The target is an archaeal MoaD/ThiS family protein.

Target sequence: MKVKVHYYGLFRDLIGRESEEVVLRDGATAGHIIEEVLSLHPELEGYKESIFISVNHESATTEKVIKESDHISIFPPVGGG

Starting binder: QSWEEIFELADEFYRASPEGRILASLFWAVFAEGNYTIEELVERAKQRFKEAGFENSPVAREFIEALEELARQQ

Backbone model:
Amino acid sequence: MKVKVHYYGLFRDLIGRESEEVVLRDGATAGHIIEEVLSLHPELEGYKESIFISVNHESATTEKVIKESDHISIFPPVGGG
Amino acid sequence: QSWEEIFELADEFYRASPEGRILASLFWAVFAEGNYTIEELVERAKQRFKEAGFENSPVAREFIEALEELARQQ
């Protein structure tokens, strides 16, 4: 499945894109999105603990199962810059 | 769609100034705390800006006013 991931703040700066399609297996979770984004953009590894993810405009745990129609956003928390 | 506009607005403030960067980060932190309606999020962000010492900041006021305008368009 393909999901569109939207980047904000520091992550938009480091990645250089507002959004990106990420390819995942069916049944993938929000945690798998974070892993794939880190694989595609190794420069984010130092900020791994500062990655926050929302699914359909709600806070999500890494265990949240993702559907292709879901709206995904990744942004930094306070203090991580 | 309106949530996308709100996040883009926060990113604009993030890029506009050092103070805007702080305020946008506080805004995203408020979003991360829970699953609020747009109206609830704006009110909580306003309180968070106050607690962080930005109660009388023109940049914080501009940010909140823009968020309130987007909330009214919904």
């Amino acid at each position: 499945m393909k999901v569109k991931v939207h980047y904000y703040g520091l992550f938009r700066d480091l990645i250089g894109r507002e959004s990106e399609e990420v390819v995942l297996r069916d049944g993938a979770t929000a945690g798998h999105i974070i892993e794939e984004v880190l694989s595609l953009h190794p420069e984010l590894e130092g900020y791994k603990e500062s990655i926050f993810i929302s699914v359909n405009h709600e806070s999500a745990t890494t265990e949240k199962v993702i559907k292709e129609s879901d709206h995904i956003s990744i942004f930094p928390p306070v203090g991580g810059g | 769609q309106s949530w996308e506009e709100i996040f883009e607005l926060a990113d604009e403030f993030y890029r506009a100034s050092p103070e805007g960067r702080i305020l946008a980060s506080l805004f995203w932190a408020v979003f991360a705390e829970g699953n609020y309606t747009i109206e609830e999020l704006v009110e909580r962000a306003k309180q968070r800006f106050k607690e962080a010492g930005f109660e009388n900041s023109p940049v914080a006021r501009e940010f909140i006013e823009a968020l309130e305008e987007l909330a009214r368009q919904q």

Every structure and outcome here is computed rather than measured, with the effect of each change read from how a prediction model scores the interface.

What happens when binder Glu4 changes to Tyr? This first-helix glutamate rests against the target's His71.

Result: The mutant is inferior by the score. Tyr4 only grazes target Tyr8 and His57, so its ring seems to find no snug site. Elsewhere, binder Tyr14 gains a hydrogen bond to target Asp13, while binder Ala32 loses its backbone bond to target Ser59.

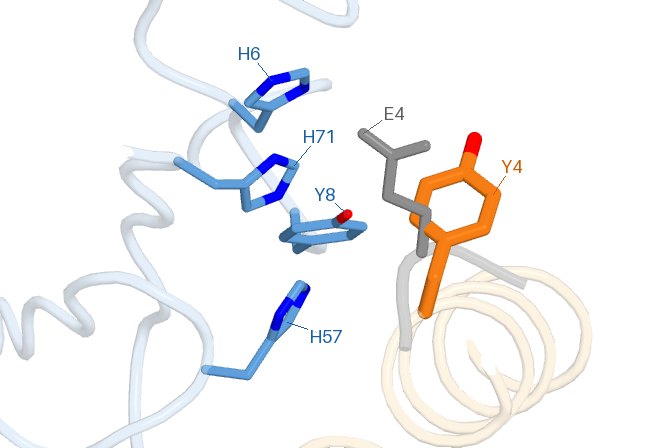
Glu4 to Tyr near target Tyr8, His57 and His71, with the old side chain in gray, the new one in orange and target residues in blue. Only one of the repeated predictions is pictured each time, with dashes for its possible hydrogen bonds; the description keeps to bonds found in a majority of the models.

How does Asp11 to Ser fare? Binder Asp11 lies against target Tyr8 and Arg12, forms a salt bridge with that arginine and hydrogen bonds to the Gly9 backbone.

Result: The score puts it below the starting design, and no reliable pose emerges. Serine may be too short to reach both Gly9 and Arg12.

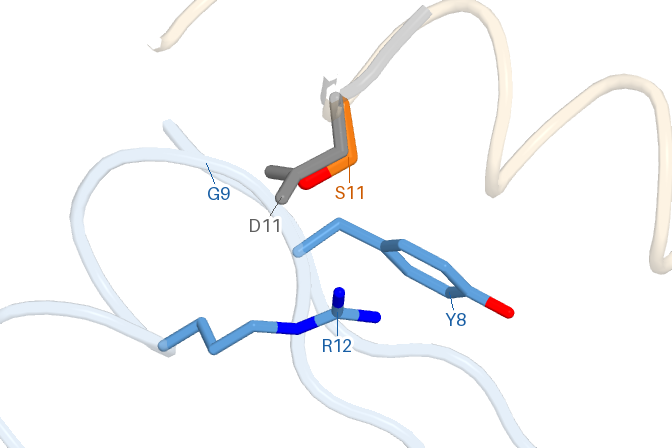
Asp11 to Ser beside target Tyr8, Gly9 and Arg12.

What about Tyr14 to Leu together with Ala29 to Phe? Binder Tyr14 covers target Gly9 and Leu10 and hydrogen bonds to the Leu10 backbone. Ala29, in the second helix, just brushes target Val78.

Result: This pair is far inferior by the score, and its placement is uncertain. Leucine has no hydroxyl to offer the target backbone, a plausible cost, though the bulky Phe29 could also contribute.

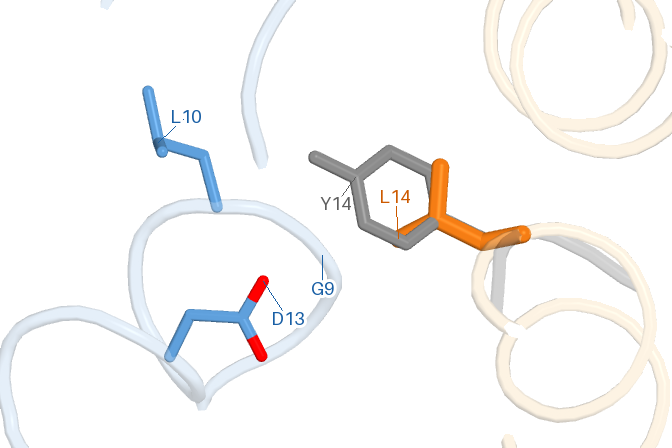
Tyr14 to Leu, overlaid on the earlier design's pose, with target Gly9, Leu10 and Asp13.

What does Phe7 to Ile do? The binder's ring sits against target Tyr8, Ser73 and Phe75.

Result: The mutant scores as far inferior, with no dependable pose. Isoleucine is still hydrophobic, but it branches right next to the backbone, a shape that may suit both the helix and this aromatic patch poorly.

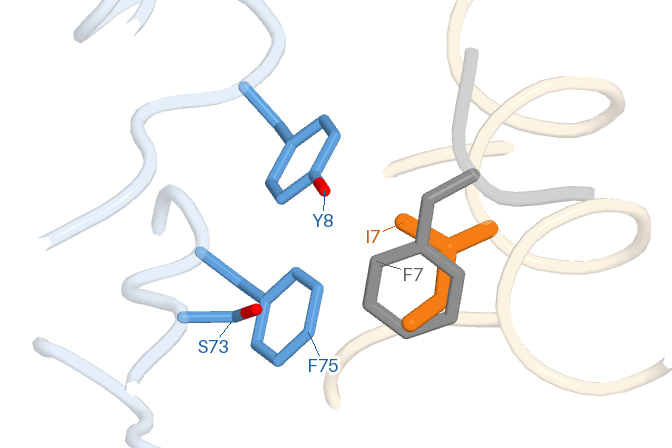
Phe7 to Ile near target Tyr8, Ser73 and Phe75.

How does Tyr14 to Leu behave alongside Glu4 to Asn? The original residues touch the target at Gly9 and Leu10, and at His71, respectively.

Result: By the score it is far inferior, and the model cannot place it with confidence. Both mutants carrying Leu14 fall steeply, which casts suspicion on the loss of tyrosine, though neither isolates it.

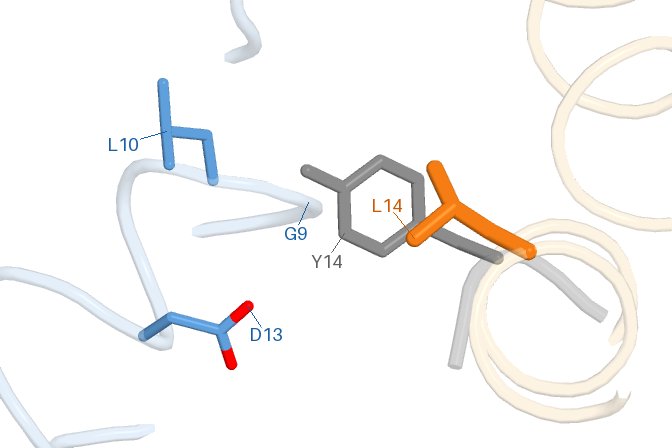
Tyr14 to Leu beside target Gly9, Leu10 and Asp13.

What follows from Arg15 to Thr plus Phe31 to Met? Binder Arg15 bonds to the target's Gly9 backbone and pairs with Asp13, while lying close to the like-charged Arg12. Binder Phe31 contacts target Ser54, His57, Glu58 and Phe75.

Result: The combination is far inferior by the score and has no trustworthy pose. It gives up a salt bridge and a well-surrounded ring at once, and either could matter. The starting sequence remains the working design.

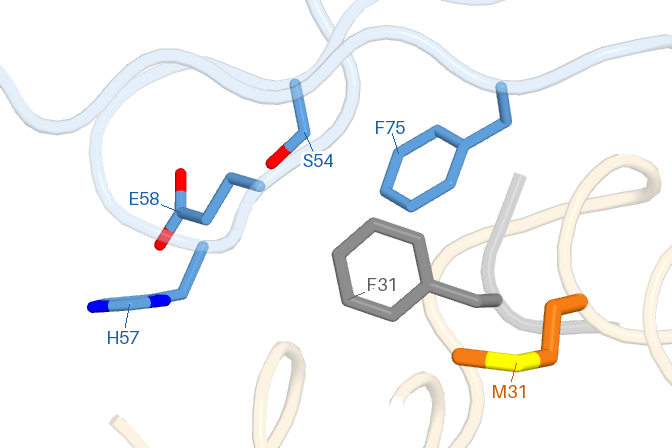
Phe31 to Met among target Ser54, His57, Glu58 and Phe75.

What if Gln1 changes to Ser and Ser25 to Asn? Gln1, at the binder's tip, has no consistent contact with the target, while Ser25 rests on target Val78.

Result: The mutant is superior by the score and becomes the working design. Ser1 lightly touches target His57, and Asn25 skims target Pro76 and Pro77. Such faint contacts do not explain the gain.

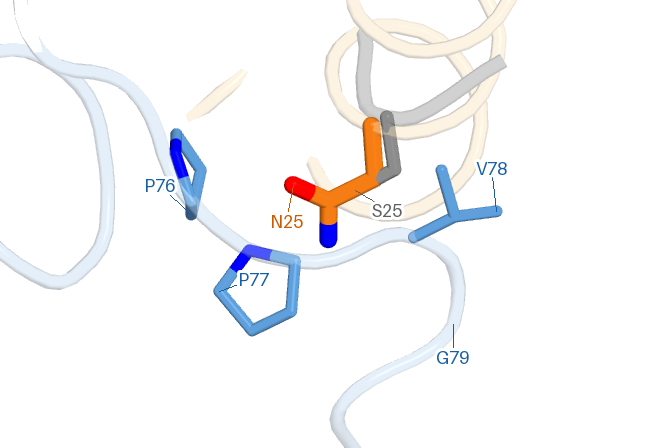
Ser25 to Asn beside the target loop from Pro76 to Gly79.

How does Phe31 to Tyr compare? In the working design, this ring lies against target Ser54, His57 and Phe75.

Result: The score rates it inferior, so the working design stands. Tyr31 keeps those neighbors, adds target Phe52 and hydrogen bonds to the His57 backbone. The added contacts leave the drop unexplained.

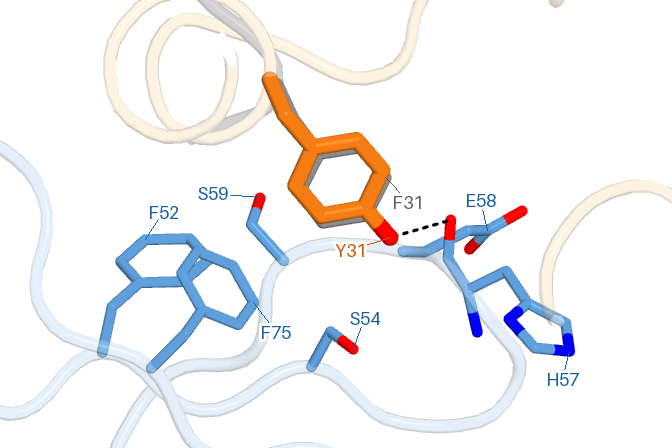
Phe31 to Tyr among target Phe52, Ser54, His57 and Phe75.

What happens when Phe31 to Tyr comes with Phe7 to Leu and Trp28 to Phe? All three original rings touch target Phe75. Phe31 also meets target Ser54 and His57, Phe7 meets Tyr8, and Trp28 spans Tyr8, Gly9 and Pro76.

Result: This mutant is superior by the score, and all three changes carry forward. The pose shifts, leaving Leu7 against target Tyr8 and Phe28 against Tyr8 and Phe75. Tyr31 keeps the old ring's neighbors and hydrogen bonds to both Ser54 and His57. Since tyrosine alone did not help, the smaller side chains at 7 and 28 may let the binder settle where the hydroxyl is useful.

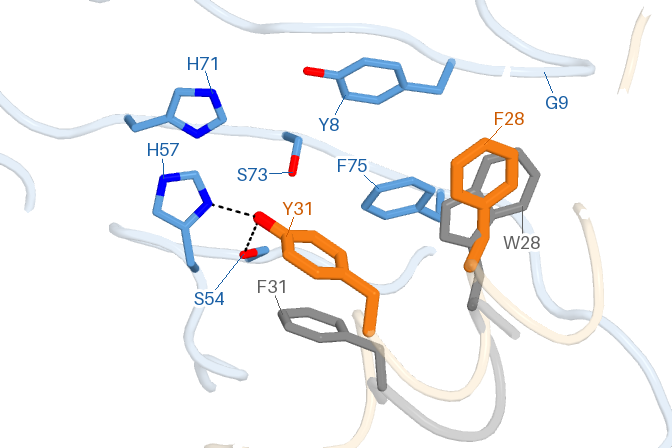
Phe31 to Tyr and Trp28 to Phe, with target Tyr8, Ser54, His57 and Phe75.

What is the effect of Tyr31 to His? The binder's tyrosine hydrogen bonds to target Ser54 and His57 and nestles against both of them and Phe75.

Result: Histidine proves far inferior by the score. It still touches His57 and Phe75, but loses Ser54 and both hydrogen bonds. The shorter ring probably cannot reach across the site.

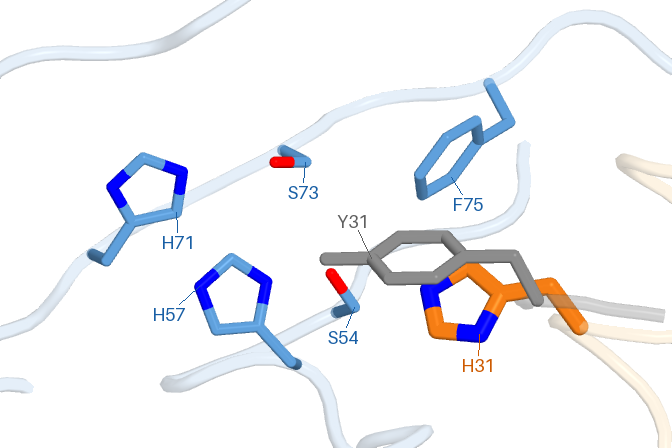
Tyr31 to His near target Ser54, His57 and Phe75.

What comes of reversing a charge with Glu33 to Lys? This second-helix glutamate makes only glancing contact with target Ser59.

Result: The score finds the mutant superior, and Lys33 joins the working design. It lies against target Phe52, a contact that binder Ala32 gives up, and binder Arg48 gains a hydrogen bond to the target's Gly81 backbone. No new salt bridge appears, so the benefit may come from lysine's long carbon chain covering the ring.

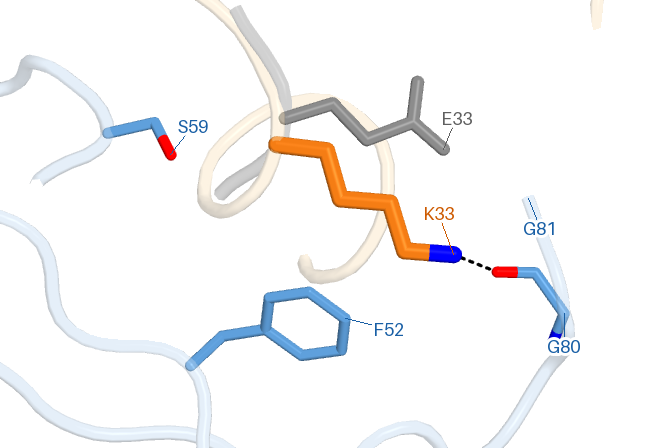
Glu33 to Lys near target Phe52, Ser59 and Gly81.

How about Ala32 to Leu? The binder's alanine touches target Phe75, and its backbone hydrogen bonds to Ser59.

Result: Leucine is inferior by the score. It keeps both interactions and reaches target Phe52, while binder Phe28 picks up target Val78. However, the next three binder residues each lose something: Lys33 its contact with Phe52, Gly34 its backbone bond with Ser59, and Asn35 its contact with Glu58. The extra bulk likely pushes this stretch away from the target.

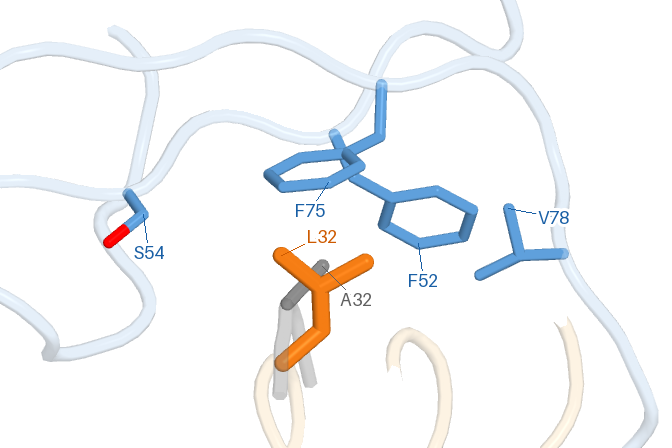
Ala32 to Leu among target Phe52, Ser54, Phe75 and Val78.

Where do Phe28 to Ile and Tyr31 to Arg lead? Binder Phe28 sits against target Tyr8 and Phe75, while Tyr31 touches Phe75 and bonds to Ser54 and His57.

Result: The mutant is far inferior by the score, with no convincing pose. Removing both rings probably breaks up the aromatic cluster around target Phe75, though each change's share is unknown.

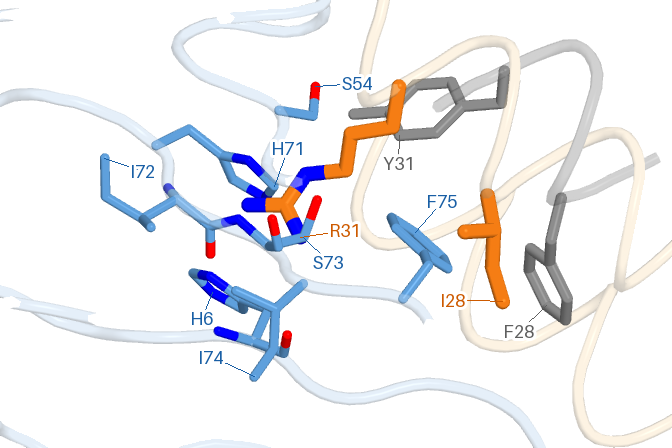
Tyr31 to Arg and Phe28 to Ile, overlaid on the earlier design's pose, with target Ser54, His71, Ser73 and Phe75.

What about Trp3 to Arg with Glu4 to Asp? These binder neighbors rest on target His57 and His71, respectively.

Result: By the score, the pair is far inferior. The pose shifts, and both new residues touch and hydrogen bond to His57. Binder Leu7 gains target Phe75, and binder Glu8 bonds to target Tyr8 and moves away from the like-charged Glu18. But binder Tyr31 loses target Ser54 entirely, which may outweigh those gains.

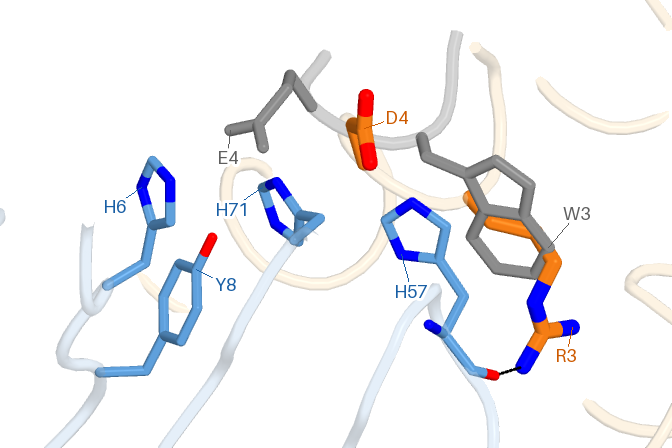
Glu4 to Asp and Trp3 to Arg near target Tyr8, His57 and His71.

How do Tyr14 to Ser, Asn25 to Ile and Gly34 to Asn fare together? Binder Tyr14 now covers target Gly9 and bonds to Asp13 and the Leu10 backbone. Asn25 has no lasting contact, and Gly34, in a binder loop, pairs backbone to backbone with target Ser59.

Result: The trio scores as far inferior and cannot be placed reliably. Losing Tyr14 is again a suspect, but the loop may also depend on glycine's flexibility, and Ile25 cannot be ruled out.

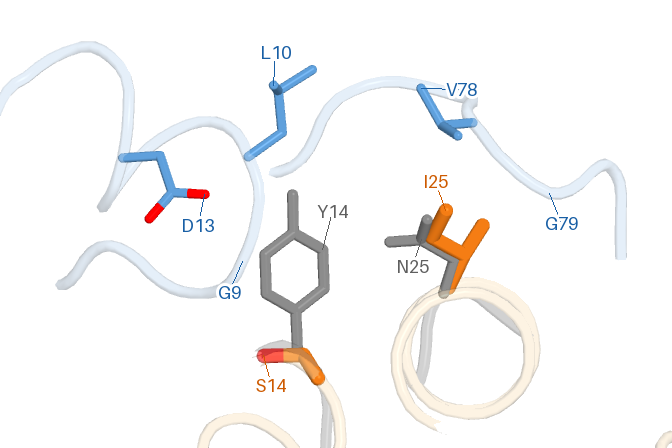
Tyr14 to Ser and Asn25 to Ile, overlaid on the earlier design's pose, with target Gly9, Leu10, Asp13 and Val78.

What happens with Asp11 to Asn and Ala29 to Met? Binder Asp11 bonds to the target's Gly9 backbone and forms a salt bridge with Arg12, while Ala29 hardly reaches target Val78.

Result: The mutant is superior by the score, and both changes are kept. Asn11 gives up the salt bridge but still touches Arg12 and bonds to Gly9. Met29 extends across target Phe52, Phe75, Pro77 and Val78. The hydrogen bonds from binder Tyr14 to Asp13 and from binder Arg48 to Gly81 disappear. Filling that hydrophobic patch is the likeliest source of the gain, although neither change is tested alone.

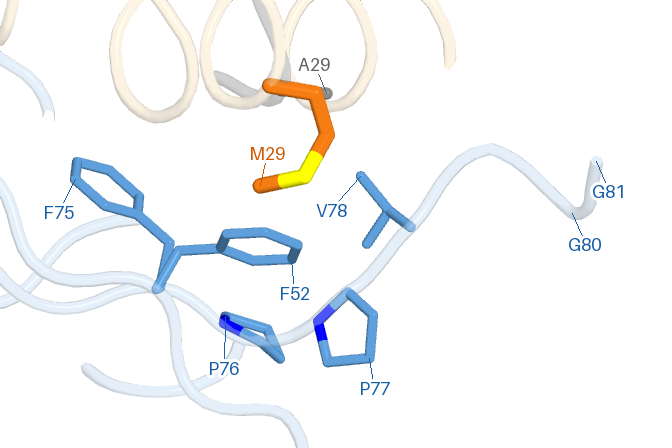
Ala29 to Met among target Phe52, Phe75, Pro77 and Val78.

This mutant is the best design overall, far superior to the start by the score and with a confidently predicted interface.

Final binder: SSWEEILELANEFYRASPEGRILANLFFMVYAKGNYTIEELVERAKQRFKEAGFENSPVAREFIEALEELARQQ

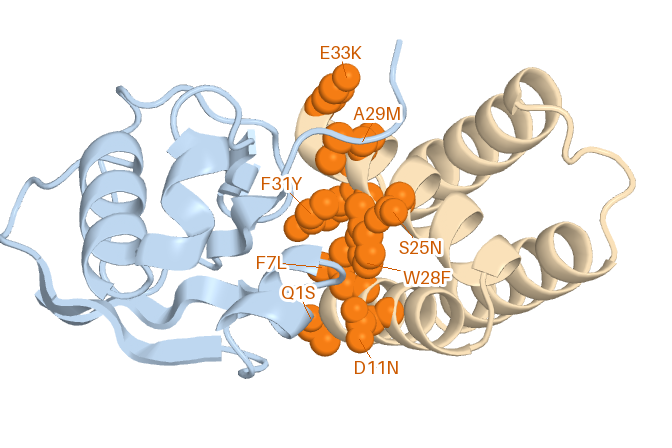
The whole final complex, with the target in pale blue, the binder in pale orange and side chains that differ from the start as orange spheres.

For this target, the predictions favor a binder that covers the hydrophobic surface formed by its Tyr8, Phe52, Phe75, Pro77 and Val78. In the best design, that means leucine at binder position 7, an aromatic ring at 28, a flexible methionine at 29 and a long lysine at 33. Tyrosine at 31 links target Ser54 and His57, but is favored only in company with Leu7 and Phe28.

Around that core, the predictions favor hydrogen bonds to the target's backbone. Binder Tyr14 reaches Leu10, Asp or Asn at 11 reaches Gly9, and the small Ala32 and Gly34 lie close enough to bond with Ser59. Trp3 and Glu4 are best left in place.

The changes to avoid are isoleucine at 7, serine at 11, histidine at 31 and leucine at 32. Every mutant lacking Tyr14 also falls sharply, though always with other changes present. A new contact is no guarantee of tighter predicted binding, especially when it displaces existing ones.